Side-chain replacements in a minibinder against a Ponticaulis SseB domain protein

The target is an SseB protein N-terminal domain-containing protein from Ponticaulis, and the sequence used may be one domain of it. The site spans helices, strands and loops, mixing hydrophobic patches with charged side chains.

Target sequence: MEQLVSVFIPQNQLETDLQAAQADPENFGAFLKKFLLAEVYVPSVTDVEKDPESFRPVLYDKKGEPLMIVFTSKDRAKAVAHIGQFGMPLRVATLVKRMPPGTGLFVNPGESVSFNMSAEGLRRLGQGFY

Starting 68-residue minibinder: SDPVADMSDEELLALVDFPSLNDPEAIRALLRRLRVPPARESPAQRRFRHAVAELIRRYLSGEGRRAQ

Backbone model:
């Protein structure tokens, strides 16, 4: 039997919770509540420590819909380092609240433990803030 | 307030998609769809960039204060 993808070994509580929620979808709503309160690593094309105003996210093209790429730990961002060499940890709730219309979110692209949300899904999730 | 308090688990699950990425070739194809945003921004994109910049500045400033 061929090995398909490297094993996902959680590096923090957020990752432990996501892995468990993927294995048991009845608990994914509870995970999303925790996800909103967590920080994710947000890659940037530009060096945001030197110039925060230069922030420029890495996007994934899902059949024409842009998804902003984020990771549950910094080490996983190695997958996009060729494009997004820099980044910062940021609060998910703040990102969801401020996301421009028409942009979704892709958590952990390239990992077996991952998920994405459309721009419409983020809009619905963000409406619960108000 | 709890932003997901009024949604059922089924409604919340409908907001997400779980890609099937158990094949190294599928993963490589996924990574080839990575994009850099165009240089020209909409007003909403510019507002988002400024908001994120402010969050980054606060994060860096808070780290510096704690280092004392």
């Amino acid at each position: 039997m061929e090995q398909l993808v490297s094993v996902f070994i959680p590096q923090n509580q957020l990752e432990t919770d996501l892995q468990a929620a993927q294995a048991d979808p009845e608990n994914f709503g509870a995970f999303l509540k925790k996800f909103l309160l967590a920080e994710v690593y947000v890659p940037s094309v530009t060096d945001v420590e030197k110039d925060p105003e230069s922030f420029r996210p890495v996007l994934y093209d899902k059949k024409g819909e842009p998804l902003m790429i984020v990771f549950t730990s910094k080490d996983r961002a190695k997958a996009v380092a060729h494009i997004g060499q820099f980044g910062m940890p940021l609060r998910v709730a703040t990102l969801v609240k401020r996301m421009p219309p028409g942009t979704g979110l892709f958590v952990n692209p390239g990992e077996s433990v991952s998920f994405n949300m459309s721009a419409e899904g983020l809009r619905r999730l963000g409406q619960g803030f108000y | 307030s709890d932003p997901v308090a009024d949604m059922s688990d089924e409604e919340l699950l409908a907001l997400v998609d779980f890609p099937s990425l158990n094949d190294p070739e599928a993963i490589r194809a996924l990574l080839r769809r990575l994009r850099v945003p165009p240089a020209r921004e909409s007003p909403a994109q510019r507002r988002f960039r400024h908001a994120v910049a402010e969050l980054i500045r606060r994060y860096l400033s808070g780290e510096g204060r704690r280092a004392q």

All structures and binding outcomes here are computed, not measured. Each step makes replacements in the binder that is the running best, initially the starting design, and is compared with it.

The first step, Ile27Val with Arg33Pro, is predicted to destabilize the complex. Val27 adds target Tyr60 and Pro109 to its contact with Gly110. Pro33 meets target Val45 but gives up arginine's contact with target Tyr60 and backbone hydrogen bond to Asp61, while binder Arg35 loses its backbone bond to target Leu59. Proline lacks an amide hydrogen and may disturb this pairing.

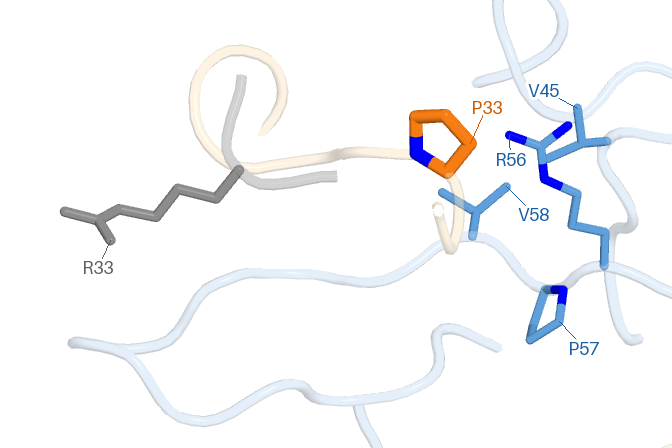
Arg33Pro near target Val45 and Arg56, with the old binder overlaid on the new pose, the old side chain gray, the new one orange and target residues blue. These views use one predicted model apiece and draw its polar contacts as dashes; the description keeps to bonds found in a majority of the models.

With Leu30Ala and Leu60Arg, predicted binding is essentially unchanged. Ala30 keeps target Tyr60 but no longer reaches Phe106 or Pro109, which binder Ile27 now covers. Arg60 trades target Met88 for a salt bridge with Glu49 and hydrogen bonds to the nearby backbone. Gains and losses may cancel, and neither replacement is kept.

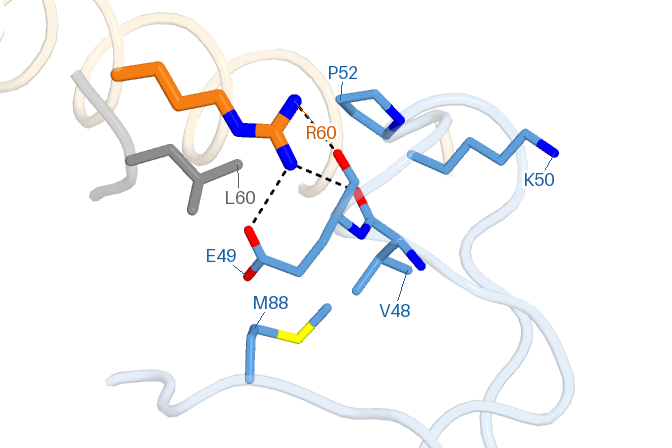
Leu60Arg beside target Val48, Glu49, Pro52 and Met88.

Leu12His, Asp17Pro and Leu55Pro give a poorer predicted binder. The pose shifts, and position 12 moves from target Gly29 and Leu32 to Gly121 and Arg124. Pro17 forfeits a salt bridge to target Lys62 and a backbone hydrogen bond to Asn116. Pro55 only grazes target Thr94 and may strain the binder's third helix.

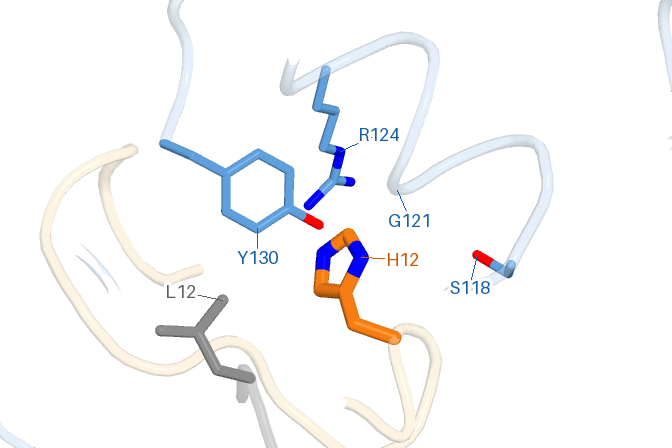
Leu12His near target Gly121 and Arg124, with the old binder overlaid on the new pose.

Leu31Phe, Val36Pro and Leu55Met are predicted to stabilize the complex. Where Leu31 only brushed target Ala79, Phe31 rests against Ala79, Val80 and Gly110. Met55 extends from target Thr94 to Leu90, Arg91 and Leu95. Pro36 draws back from target Val45 and Arg56, and binder Arg35 loses its salt bridge to target Asp61. Fuller packing by the broad ring and the long, flexible methionine plausibly outweighs these losses. All three replacements enter the running best.

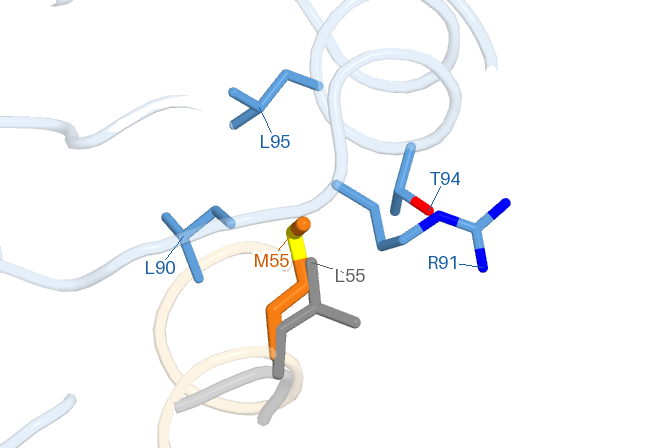
Leu55Met among target Leu90, Arg91, Thr94 and Leu95.

Asp17Ser with Gln45Glu leaves predicted binding about the same. Ser17 drops the salt bridge to target Lys62 but retains the backbone bond to Asn116, and Glu45 lies against target Pro100 as glutamine did. The salt bridge therefore appears dispensable. The running best stands.

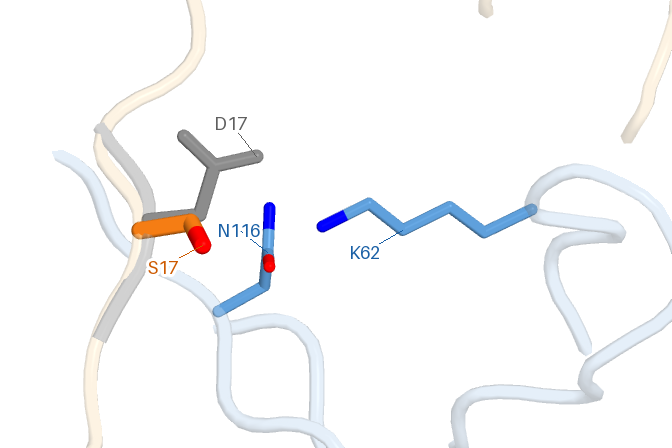
Asp17Ser beside target Lys62 and Asn116.

Predicted binding is reduced by Val16Leu, Leu30Ala and Phe31Ser. Leu16 adds target Leu32 to its hydrophobic neighbours. However, Ala30 loses target Phe106 and Pro109 and scarcely reaches Tyr60, while Ser31 has no stable partner. Shrinking two adjacent side chains probably strips the binder's second helix of useful nonpolar surface.

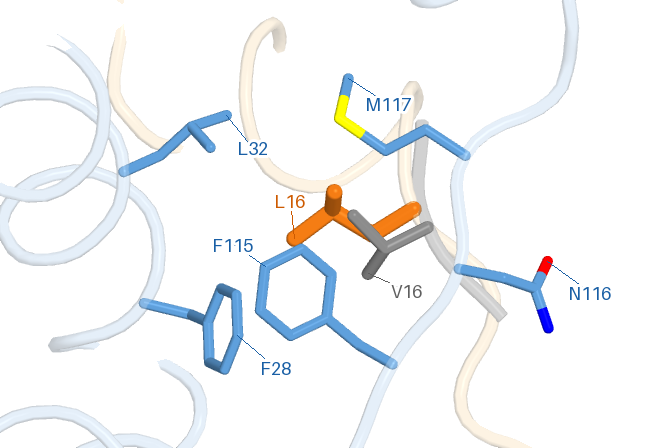
Val16Leu among target Phe28, Leu32, Phe115 and Met117.

Next, Arg35Tyr and Val52Leu are predicted to diminish binding. Tyr35 preserves the backbone bond to target Leu59 and lies along Leu59, Tyr60 and Asp61, while Leu52 still meets target Phe55. Binder Gln45, Phe48 and Met55 lose target Pro100, Leu95 and Arg91, respectively. The larger leucine may nudge the third helix out of place, although its effect is not isolated.

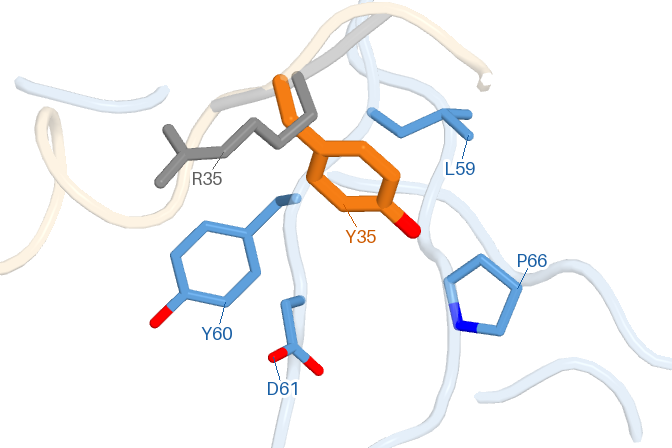
Arg35Tyr alongside target Leu59, Tyr60 and Asp61.

Leu13Phe, Asp17Ser and Leu34Gly make a far poorer predicted binder. Phe13 keeps target Pro25 and Phe28, and Ser17 behaves as it did when tolerated earlier. Suspicion thus falls on Gly34, which abandons leucine's contacts with target Tyr60, Ile69 and Val80. Glycine would both vacate this hydrophobic patch and loosen the binder's strand.

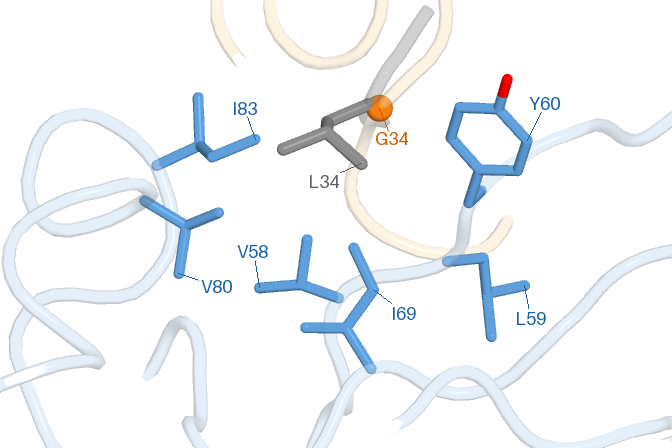
Leu34Gly near target Tyr60, Ile69, Val80 and Ile83.

Pairing Phe31Ser with Met55Leu is predicted to destabilize the complex. Ser31 loses the ring's contacts and merely skims target His82, and Leu55 holds target Leu90 and Thr94 but not Arg91 or Leu95. Binder Leu34 also slips from target Tyr60 and Ile69. This supports the value of Phe31, Met55 or both, without separating them.

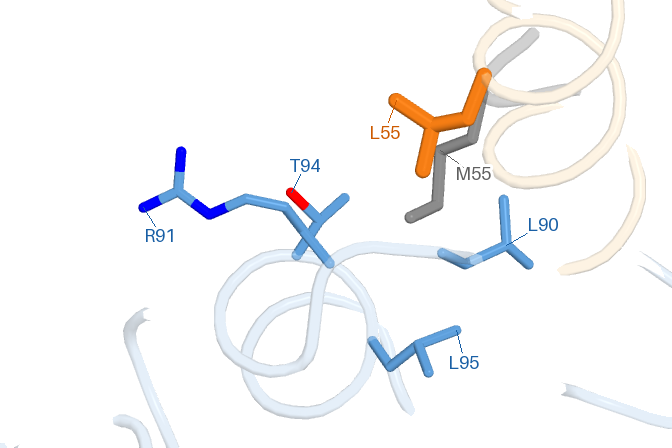
Met55Leu among target Leu90, Arg91, Thr94 and Leu95.

With Leu21Phe, Leu34Tyr and Ala51Tyr, predicted binding is reduced. Phe21 leaves target Gly110, whereas Tyr51 adds target Thr94 to Arg98. Tyr34 exchanges target Tyr60, Ile69 and Val80 for Val58, Leu59 and Ile83, hydrogen bonding to the Leu59 backbone. Binder Leu30 and Phe31 also shed contacts, suggesting that tyrosine fits poorly where Leu34 sat.

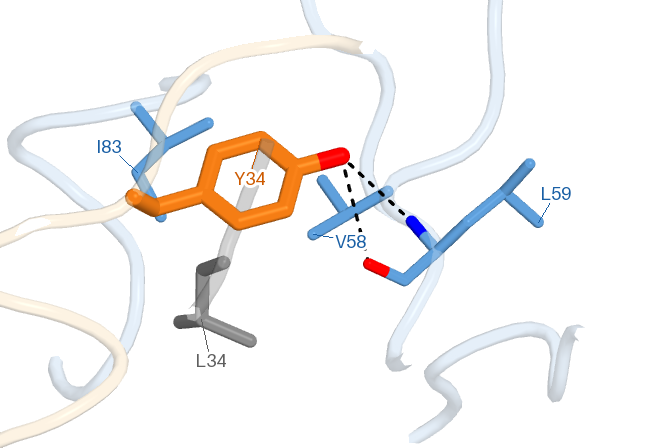
Leu34Tyr near target Val58, Leu59 and Ile83, with the old binder overlaid on the new pose.

Leu21Gly and His50Arg make little difference to predicted binding. Gly21, in a loop, releases target Gly110, and Arg50 lacks histidine's hydrogen bond to target Glu53. Both interactions seem peripheral, and the running best is retained.

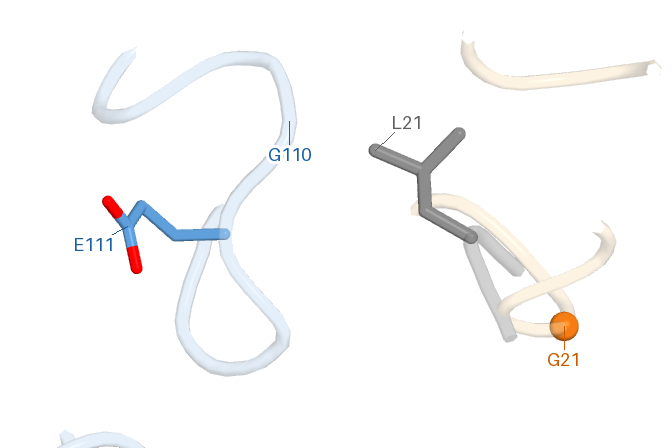
Leu21Gly near target Gly110 and Glu111.

Leu15Asn and Pro37Ala are predicted to boost binding. In the first helix, Asn15 gives up leucine's packing against target Met117, Arg124 and Leu125 but forms hydrogen bonds with Ser118, including one between backbones. Ala37 keeps the bond to target Arg56 and adds a backbone bond to Pro57, using an amide hydrogen that proline lacks. Binder Glu11 also gains a salt bridge to target Arg124. These polar links may explain the gain, though neither replacement is tested alone. Both are carried forward.

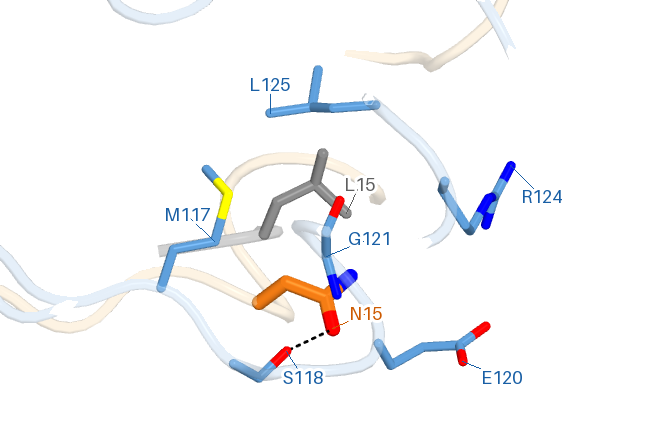
Leu15Asn beside target Met117, Ser118, Gly121 and Arg124.

Combining Phe18Tyr, Arg33Leu and Ala37Ile yields a poorer predicted binder. Tyr18 keeps target Gln22, Phe28 and Phe115, and Ile37 preserves alanine's backbone bonds while leaning on target Arg56. Leu33 loses a hydrogen bond to target Tyr60, and binder Leu13 parts from target Pro25. These modest changes do not clearly explain the result.

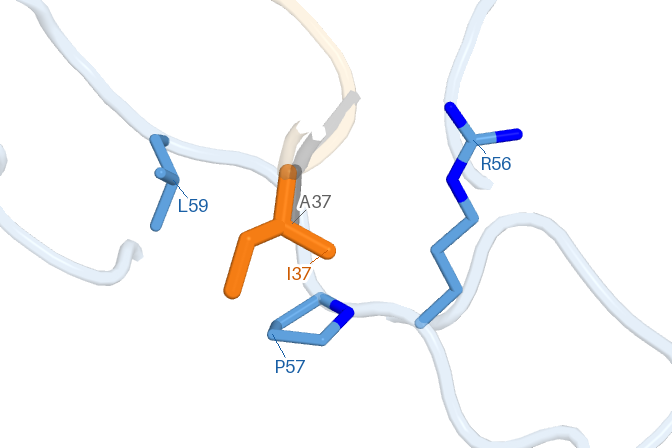
Ala37Ile beside target Arg56, Pro57 and Leu59.

Val16Tyr, Ala44Thr and Arg49Leu are predicted to destabilize the complex severely. Tyr16 reaches beyond target Phe28 and Phe115 to Leu32, Met117 and Gly121, but binder Leu12 and Leu13 lose their hold nearby. Leu49 stays on target Phe55 yet cannot keep arginine's salt bridge and hydrogen bond to Glu53. Thr44, like alanine, hardly engages the target. Crowding at position 16, lost polar anchoring at 49, or both could be responsible.

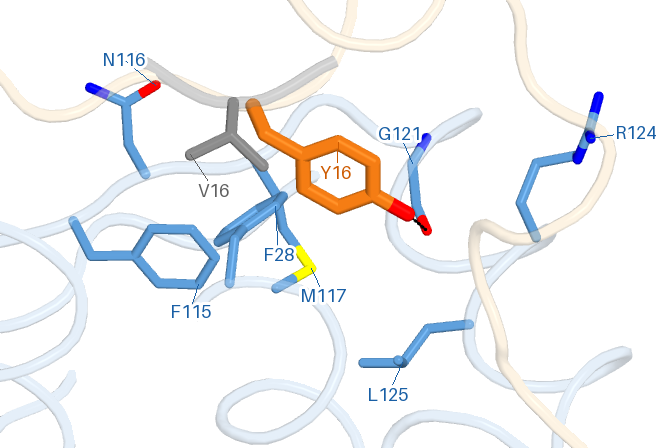
Val16Tyr among target Phe28, Phe115, Met117 and Gly121.

After Ala39Glu and Tyr59Arg, predicted binding is about level. Binder Glu39 forms a salt bridge with target Arg56, which alanine only brushed. Arg59 keeps tyrosine's contacts with target Met88 and Pro89, bonds to the Pro89 backbone and pairs with the target's own Glu39. The new charge pairs may only repay the cost of displacing water, and neither replacement is adopted.

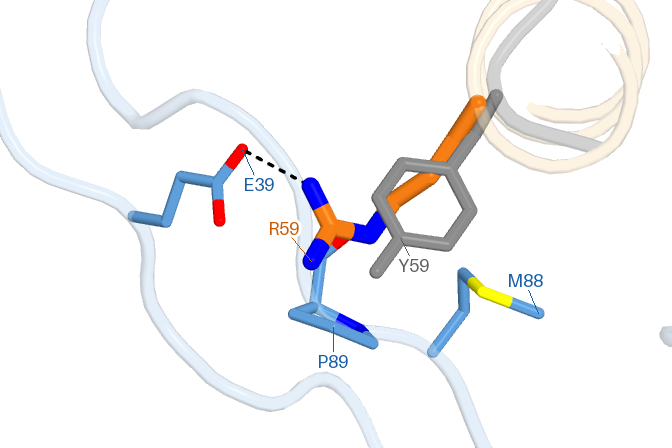
Tyr59Arg near target Glu39, Met88 and Pro89.

Glu11Arg, Asp23Gln and Leu30Phe produce a comparable predicted binder. Arg11 turns the salt bridge with target Arg124 into a meeting of like charges, and position 23 remains off the interface. Phe30 adds target Pro109 to Tyr60 and Phe106. Either extra packing offsets the repulsion or neither matters much, and the running best stays.

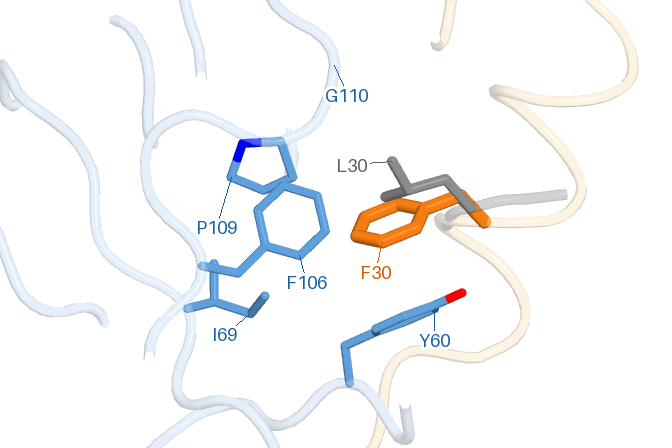
Leu30Phe among target Tyr60, Phe106 and Pro109.

Phe48Tyr with His50Lys is predicted to diminish binding. Tyr48 hydrogen bonds to the backbone of target Leu95 but loses phenylalanine's packing against Met68 and Leu95. Lys50 lacks the hydrogen bond to target Glu53. Since losing that bond was tolerated with His50Arg, the likelier cause is a hydroxyl entering a largely nonpolar pocket.

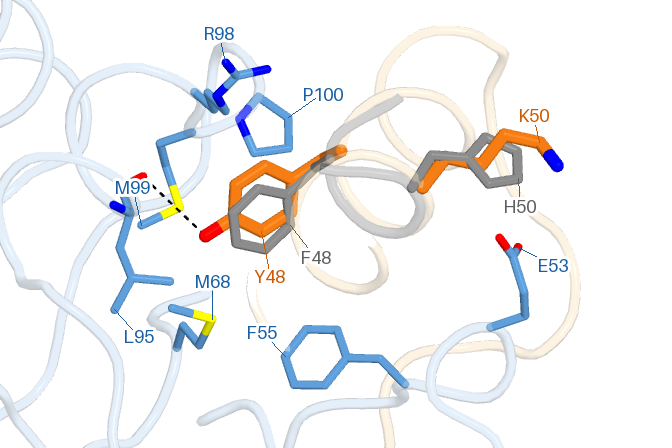
Phe48Tyr and His50Lys with target Glu53, Met68, Leu95 and Met99.

The overall best design carries Leu15Asn, Leu31Phe, Val36Pro, Pro37Ala and Leu55Met. It is a better predicted binder than the start, and its interface is modelled with confidence.

Final sequence: SDPVADMSDEELLANVDFPSLNDPEAIRALFRRLRPAPARESPAQRRFRHAVAEMIRRYLSGEGRRAQ

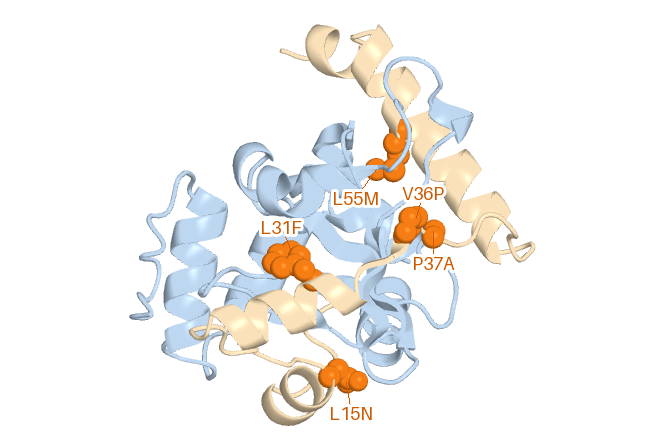
The final complex, with the target pale blue, the binder pale orange and side chains that differ from the start as orange spheres.

The predictions favor a binder that covers several hydrophobic patches with closely fitted side chains, although combined replacements leave individual contributions uncertain. Binder Val16 and Phe18 cover target Phe28 and Phe115. Leucine or phenylalanine at binder position 30, with Phe31 and Leu34, spans target Tyr60, Ile69, Val80 and Phe106. On the third helix, Phe48, Val52 and Met55 meet target Met68, Phe55 and Leu95.

Between these patches, the favored design makes backbone hydrogen bonds from binder positions 15, 17, 33, 35 and 37, with polar asparagine at 15 and small alanine at 37, while Arg49 pairs with target Glu53. Other salt bridges, from binder positions 11, 17, 39, 59 and 60, show no clear predicted benefit.

The predictions disfavor combinations that put proline at binder positions 17, 33 or 55, though it is accommodated at 36. They also argue against serine at 31, glycine or tyrosine at 34, added bulk at 16 or 52, a hydroxyl on the ring at 48, and a nonpolar side chain at 49.